Designing a minibinder against an Acidithiobacillus thiooxidans carrier domain protein

An exposed leucine, flanked by glutamates along its helix, marks the middle of this site on the carrier domain-containing protein from Acidithiobacillus thiooxidans. Facing it is a helical minibinder of 92 residues. All structures and binding effects here are model predictions, so experiments might show something different.

Target sequence: MSYPKTSKLPVVPKAGNSIRRRIGHMLAGFGFQDAPDWPEAHPVDLEALQLVELSLNIEAEFDVDFRDDLIPPHPNLGDFVDMVEAALRQTTVDRQDKRRDMRSY

Starting binder: QERFEEKERRIEELFERFIREFEERFERIARDDGGDDRYAERFFERAMDALERLFERELPRDIDDPEIERIMDKFMERAKALYERIRERARQ

Here is the predicted structure of the unmutated complex.
Amino acid sequence: MSYPKTSKLPVVPKAGNSIRRRIGHMLAGFGFQDAPDWPEAHPVDLEALQLVELSLNIEAEFDVDFRDDLIPPHPNLGDFVDMVEAALRQTTVDRQDKRRDMRSY
Amino acid sequence: QERFEEKERRIEELFERFIREFEERFERIARDDGGDDRYAERFFERAMDALERLFERELPRDIDDPEIERIMDKFMERAKALYERIRERARQ
Repeated sequence: MSYPKTSKLPVVPKAGNSIRRRIGHMLAGFGFQDAPDWPEAHPVDLEALQLVELSLNIEAEFDVDFRDDLIPPHPNLGDFVDMVEAALRQTTVDRQDKRRDMRSY
Repeated sequence: QERFEEKERRIEELFERFIREFEERFERIARDDGGDDRYAERFFERAMDALERLFERELPRDIDDPEIERIMDKFMERAKALYERIRERARQ
């Protein structure tokens, strides 16, 4: 049985599962012991200073700038993962110019 | 109605809790920082931004009460004083 050829996405996949678990471990430090196992849909309901500390921990862990003022009002874990992934892309600064696609498709 | 006095008391209770949590967390941070003040300063700056956002969220935007603003200024100054005091102790 042959598998269909799947075109690669233009973005190299980040270790989103690893990011999720690492943020979950930070949340466990706030008392959410099961957070490393939370799915991305799981709500993250933190007090204001917990969000500040989480944001600084994220910056230290992933070496990114993390804008805690951009966190949506009712975030889930996936929102934090998405923000970390976006921050990692921004940190590379030199936006890889891969949109040059010589073959019109 | 008693909206102003009830709102004022609620705001003060929120900010008293915020200041207590700030003091507890910042004492740990300043102690663990070991003389590198960058993390402690970033925490303070972001905590103050979070305090301002908390204040804006808990107050109706269409009510511009000078007494409420005075209360906010009071708590901002208390947090700044705590920051300076705790940092000075940590340098000892």

That leucine is target L56. From binder helix 1, F18 and R25 rest against target L49, while R25 and R28 form salt bridges with target E53. From binder helix 2, Y39, R42, F43 and R46 surround target L56, and R42, R46 and R53 pair with the acidic patch of target E59 and D68. Each mutant is made from and compared with the reference, the best design so far, which at first is the starting binder.

Q: What is the predicted binding consequence of F43->I?

A: Decline, and a large one. In the reference, F43 on binder helix 2 covers target V52 and L56. With isoleucine, the binder cannot be placed reliably, so its new contacts are unknown. The smaller, branched side chain probably cannot cover this hydrophobic patch as the flat ring does. F43 stays.

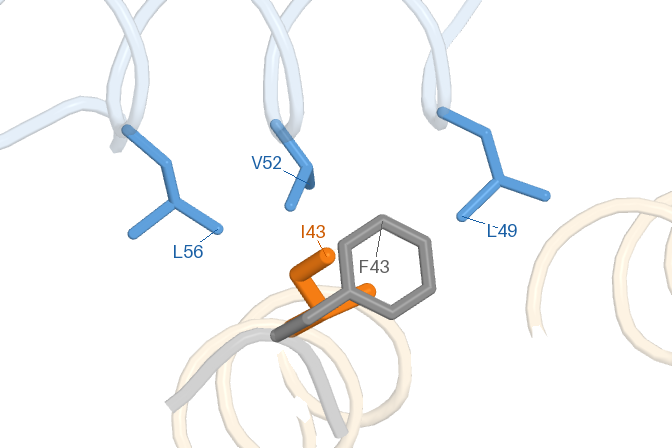
F43->I laid onto the reference pose, with the old side chain in gray, the new one in orange, and target L49, V52 and L56 in blue. These views use one predicted model apiece and draw its polar contacts as dashes; the discussion ignores those that don't recur across predictions.

Q: What is the expected binding outcome of Y39->I relative to the reference?

A: Likely impaired. Y39 on binder helix 2 lies against target L56 and hydrogen bonds to target N57. Isoleucine only grazes L56 and has no hydroxyl to offer, so lost reach and lost polarity may both contribute. The tyrosine is kept.

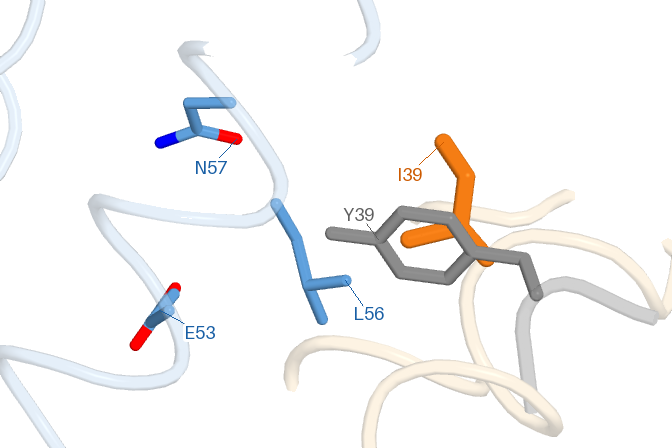
Y39->I beside target E53, L56 and N57.

Q: Would F22->L make a stronger or a weaker candidate for binding?

A: Weaker, by prediction. F22 on binder helix 1 only brushes target L49, whereas leucine settles against it, so the contacts do not explain the loss. Perhaps the ring supports the binder's own fold. The reference stands.

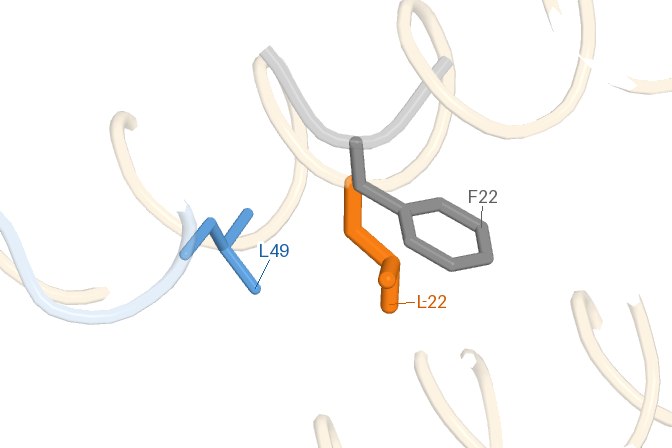
F22->L beside target L49.

Q: Will E21->D let the binder engage the target more strongly?

A: Yes, it is predicted to. E21 on binder helix 1 makes marginal contact with target L49, while aspartate sits properly against it. Being one methylene shorter with the same charge, it may simply fit better beside the leucine. This mutant becomes the reference, carrying D21 forward.

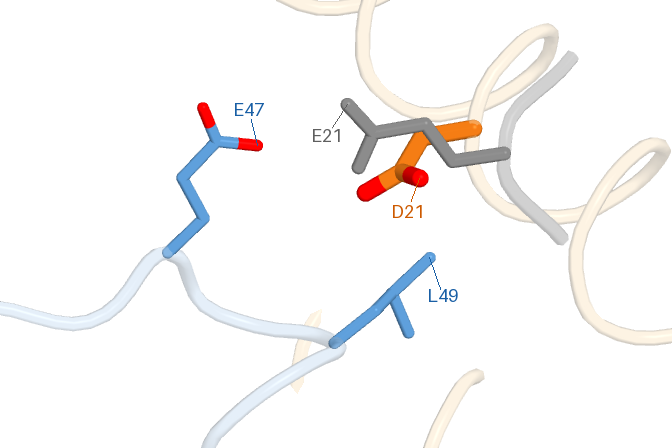
E21->D beside target E47 and L49.

Q: What happens to binding with R28->K and A50->I together?

A: It is expected to go down sharply. On binder helix 1, K28 loses the salt bridge that arginine makes with target E53. On helix 2, where A50 scarcely reaches target V52, isoleucine meets both A48 and V52 of the target. The lost bridge is a plausible cause, since lysine is shorter than arginine, but awkward bulk at position 50 could also contribute. Neither substitution is kept.

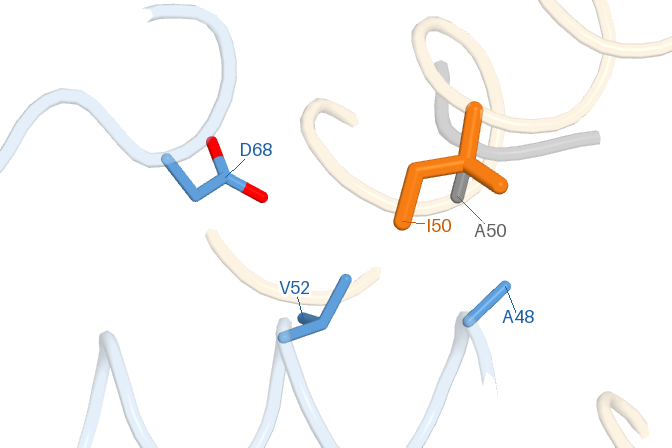
A50->I beside target A48, V52 and D68.

Q: What is the predicted effect of Q92->N on binding?

A: None. Position 92 lies in the loop at the binder's end, where neither amide makes lasting contact with the target. Shortening it presumably leaves the interface alone, and the reference is unchanged.

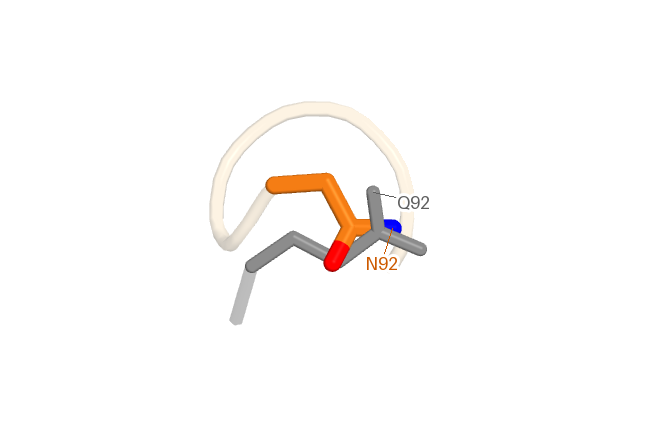
Q92->N, with no target residue close enough to draw.

Q: How is A50->Q expected to bind relative to the reference?

A: Likely comparably. Where alanine on binder helix 2 skims target V52, glutamine lies against target A48 and V52 and hydrogen bonds to target D68. The added contacts bring no clear gain, perhaps because ordering a flexible polar side chain and stripping its water costs as much as they return. A50 stays.

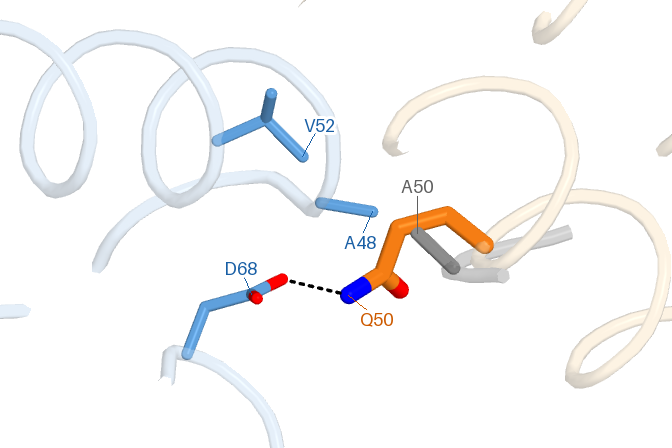
A50->Q beside target A48, V52 and D68.

Q: Would F22->W with R25->H give a stronger or a weaker candidate?

A: Much weaker, as modelled. On binder helix 1, tryptophan meets target L49 more fully than F22 does. However, R25 touches target L49 and Q50 and bridges to E53, while the shorter, mostly neutral histidine keeps only L49. Binder D21 also loses its contact with that leucine. Either substitution could be responsible, and both are dropped.

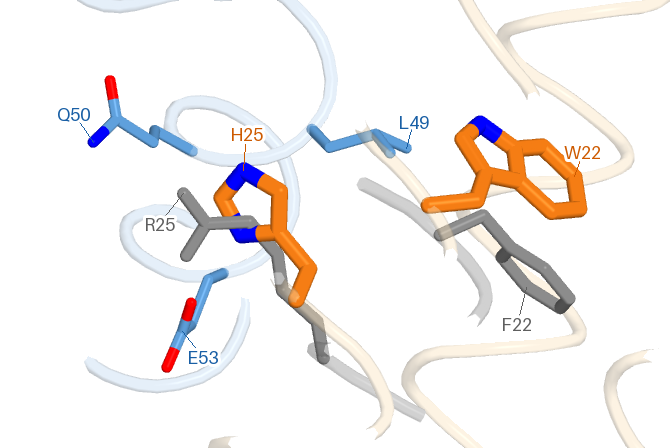
R25->H and F22->W beside target L49, Q50 and E53.

Q: Will F22->Y with R46->Q let the binder engage the target more strongly?

A: No, predicted binding is far weaker. R46 on binder helix 2 lies across target V52 and L56, bridges to E59 and D68, and hydrogen bonds to the backbone of F66. Binder F22 just grazes target L49. The mutant yields no trustworthy arrangement to inspect. Removing a positive charge from between acidic residues is a likely cause, although the new hydroxyl at position 22 may also matter. The reference stands.

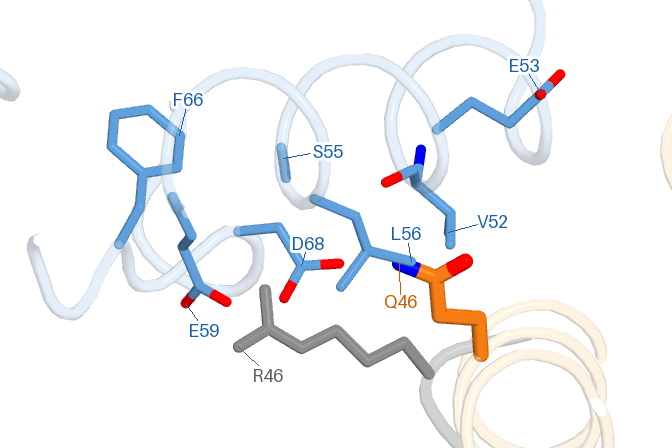
R46->Q laid onto the reference pose, near target V52, L56, E59, F66 and D68.

Q: What happens to binding in the I29->L mutant?

A: It is predicted to go down. I29 on binder helix 1 presses against target E53, which leucine hardly reaches. The two side chains are isomers, so the position of the branch appears to matter for the fit. I29 is retained.

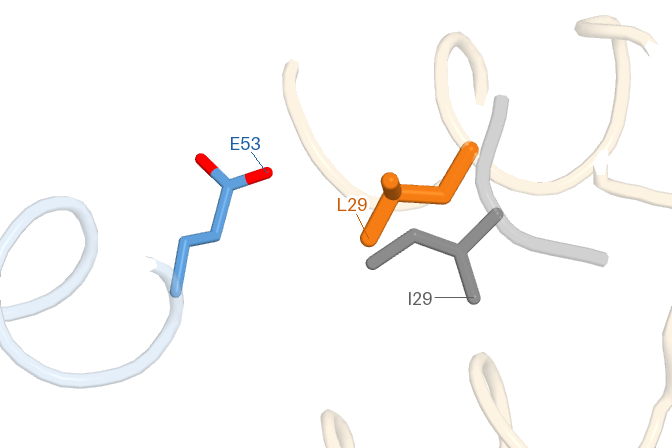
I29->L beside target E53.

Q: What is the predicted consequence of Y39->I now that the reference carries D21?

A: Decline. Once more, the hydrogen bond to target N57 disappears and contact with target L56 dwindles. The change on binder helix 1 does not seem to relieve the need for this ring on helix 2, so Y39 stays.

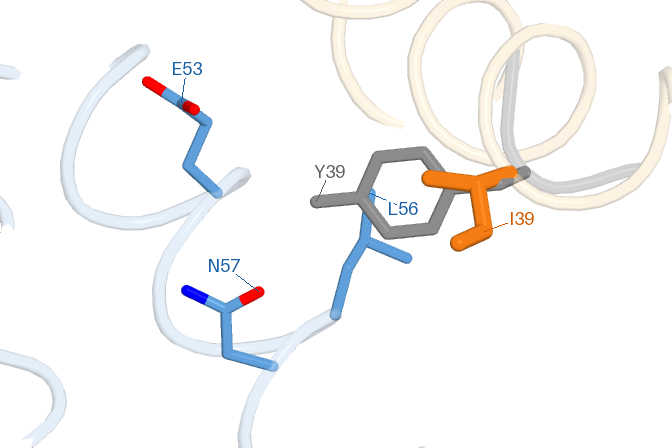
Y39->I with target E53, L56 and N57.

Q: What is the expected binding outcome of R28->K with R46->S?

A: Likely much impaired relative to the reference. Binder K28 again fails to hold target E53. Serine at binder position 46 keeps only target V52, giving up L56, the bridges to E59 and D68, and the backbone bond to F66. Both helices lose charge pairing, so the blame cannot be apportioned. Neither substitution is kept.

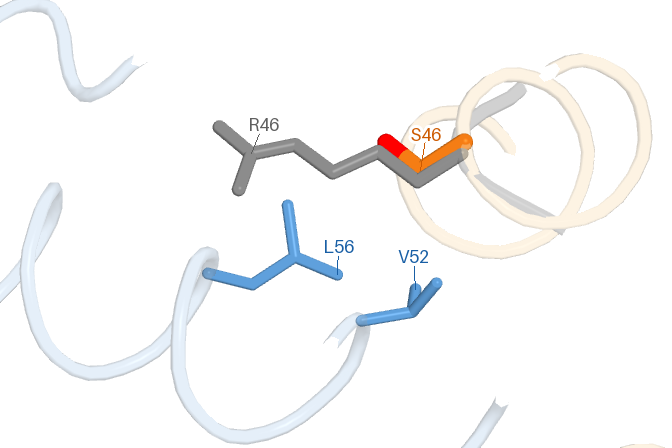
R46->S near target V52 and L56, with the old binder laid onto the new pose.

Q: Would R25->K with R42->G make a stronger or a weaker candidate?

A: Weaker, the prediction suggests. Binder K25 still touches target L49, Q50 and E53 but forms no salt bridge. On helix 2, glycine loses R42's bridge to target E59 and most of its contact with target L56. Glycine also tends to destabilize helices, which may add to the cost. The reference is unchanged.

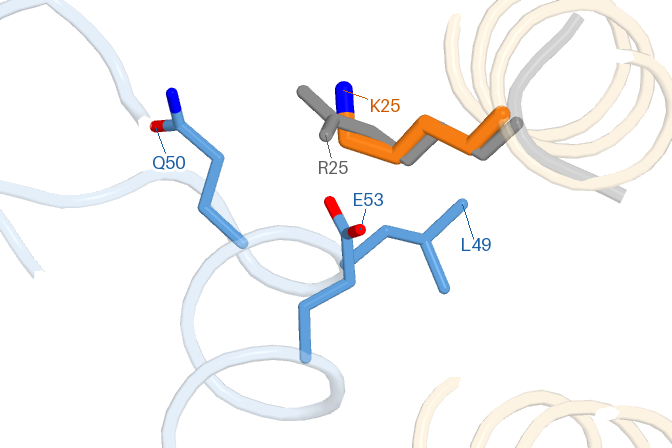
R25->K beside target L49, Q50 and E53.

Q: Will R17->D with R25->K let the binder engage the target more strongly?

A: No, about as strongly, by prediction. Position 17 on binder helix 1 has no stable target contact before or after. K25 keeps target L49 but loses Q50 and the E53 bridge. Unless D17 compensates, this bridge seems dispensable, which points to R42->G as the likelier cause of the previous decline. Neither substitution is carried forward.

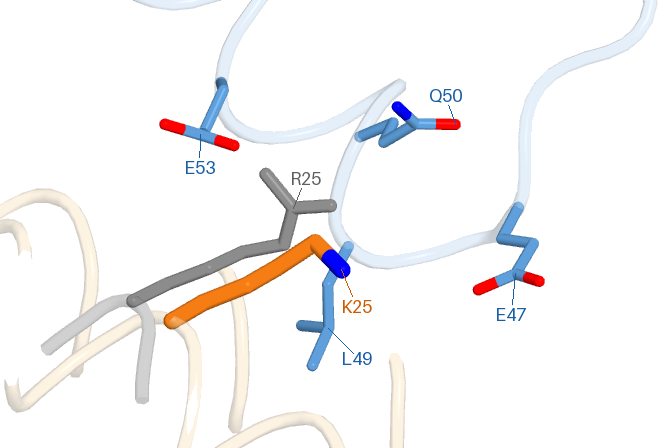
R25->K beside target E47, L49, Q50 and E53.

Q: What happens to binding with R46->K and A90->Y together?

A: It is expected to go up. Lysine on binder helix 2 preserves arginine's interactions with target V52, L56, E59, F66 and D68. It also nestles against target S55 and D68 and hydrogen bonds to S55. Elsewhere, binder Y39 loses its hydrogen bond to target N57, and binder R53 its bridge to target D68. Position 90 on helix 3 makes no lasting target contact either way, so the compact amine of K46 is the likelier source of the gain, though it is not tested alone. Both substitutions enter the reference.

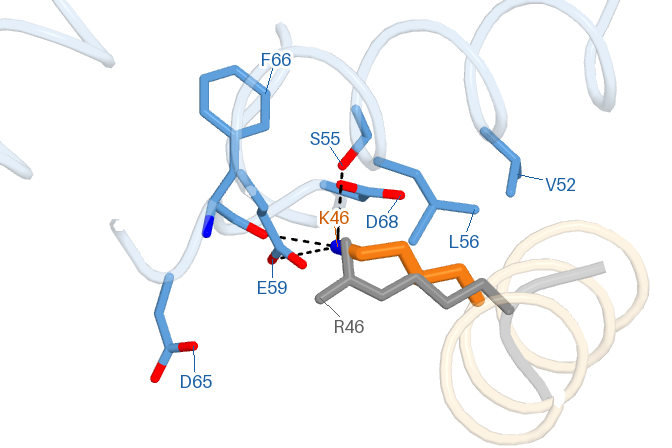
R46->K among target V52, S55, L56, E59, F66 and D68.

Q: What is the predicted binding effect of R38->A with E56->V?

A: None. Both positions are on binder helix 2, and neither engages the target steadily with its old or new side chain. Removing these opposite charges also preserves the net charge. The reference stands.

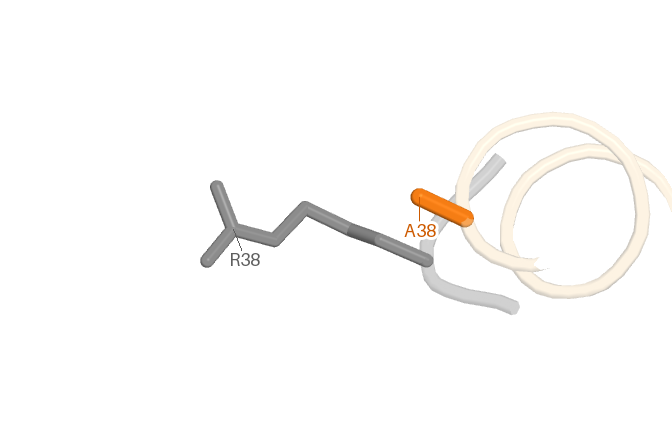
R38->A, with no target residue close enough to draw.

The best design overall carries E21->D, R46->K and A90->Y. It is predicted to bind far better than the starting binder, and its interface is modelled with confidence.

Final binder: QERFEEKERRIEELFERFIRDFEERFERIARDDGGDDRYAERFFEKAMDALERLFERELPRDIDDPEIERIMDKFMERAKALYERIRERYRQ

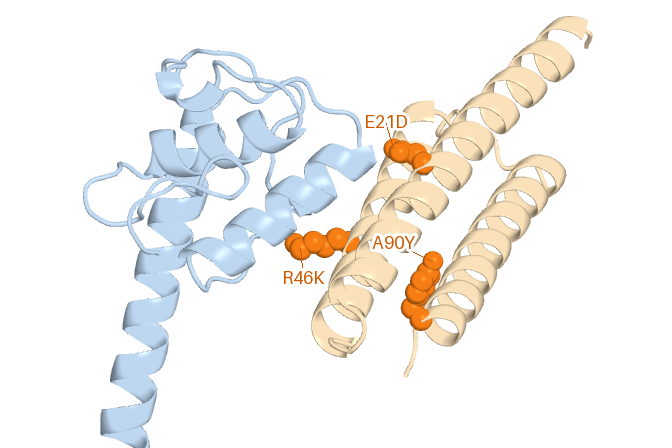
The whole final complex, with the target in pale blue, the binder in pale orange, and side chains that differ from the start as orange spheres.

The predictions favor a binder that covers target L49, V52 and L56 and meets the surrounding acids with positive charge. On binder helix 2, that means aromatic rings at 39 and 43, probably arginine at 42 for target E59, and a long cationic side chain at 46. Lysine fills that role in the best design, reaching target S55, E59, D68 and the F66 backbone.

On binder helix 1, F18, D21 and R25 gather around target L49. Aspartate is favored over glutamate at 21 despite lying near the like charge of target E47, and lysine appears tolerable at 25. Phenylalanine is preferred at 22, while isoleucine at 29 and probably arginine at 28 suit target E53.

The predictions argue against replacing the rings at binder positions 22, 39 and 43 with branched aliphatic side chains, and against leucine at 29. Short, uncharged residues at 42 or 46 also look unfavorable, although that evidence comes from paired substitutions. Extra contacts at 22 or 50 bring no predicted gain, so touching more of the target is not enough by itself.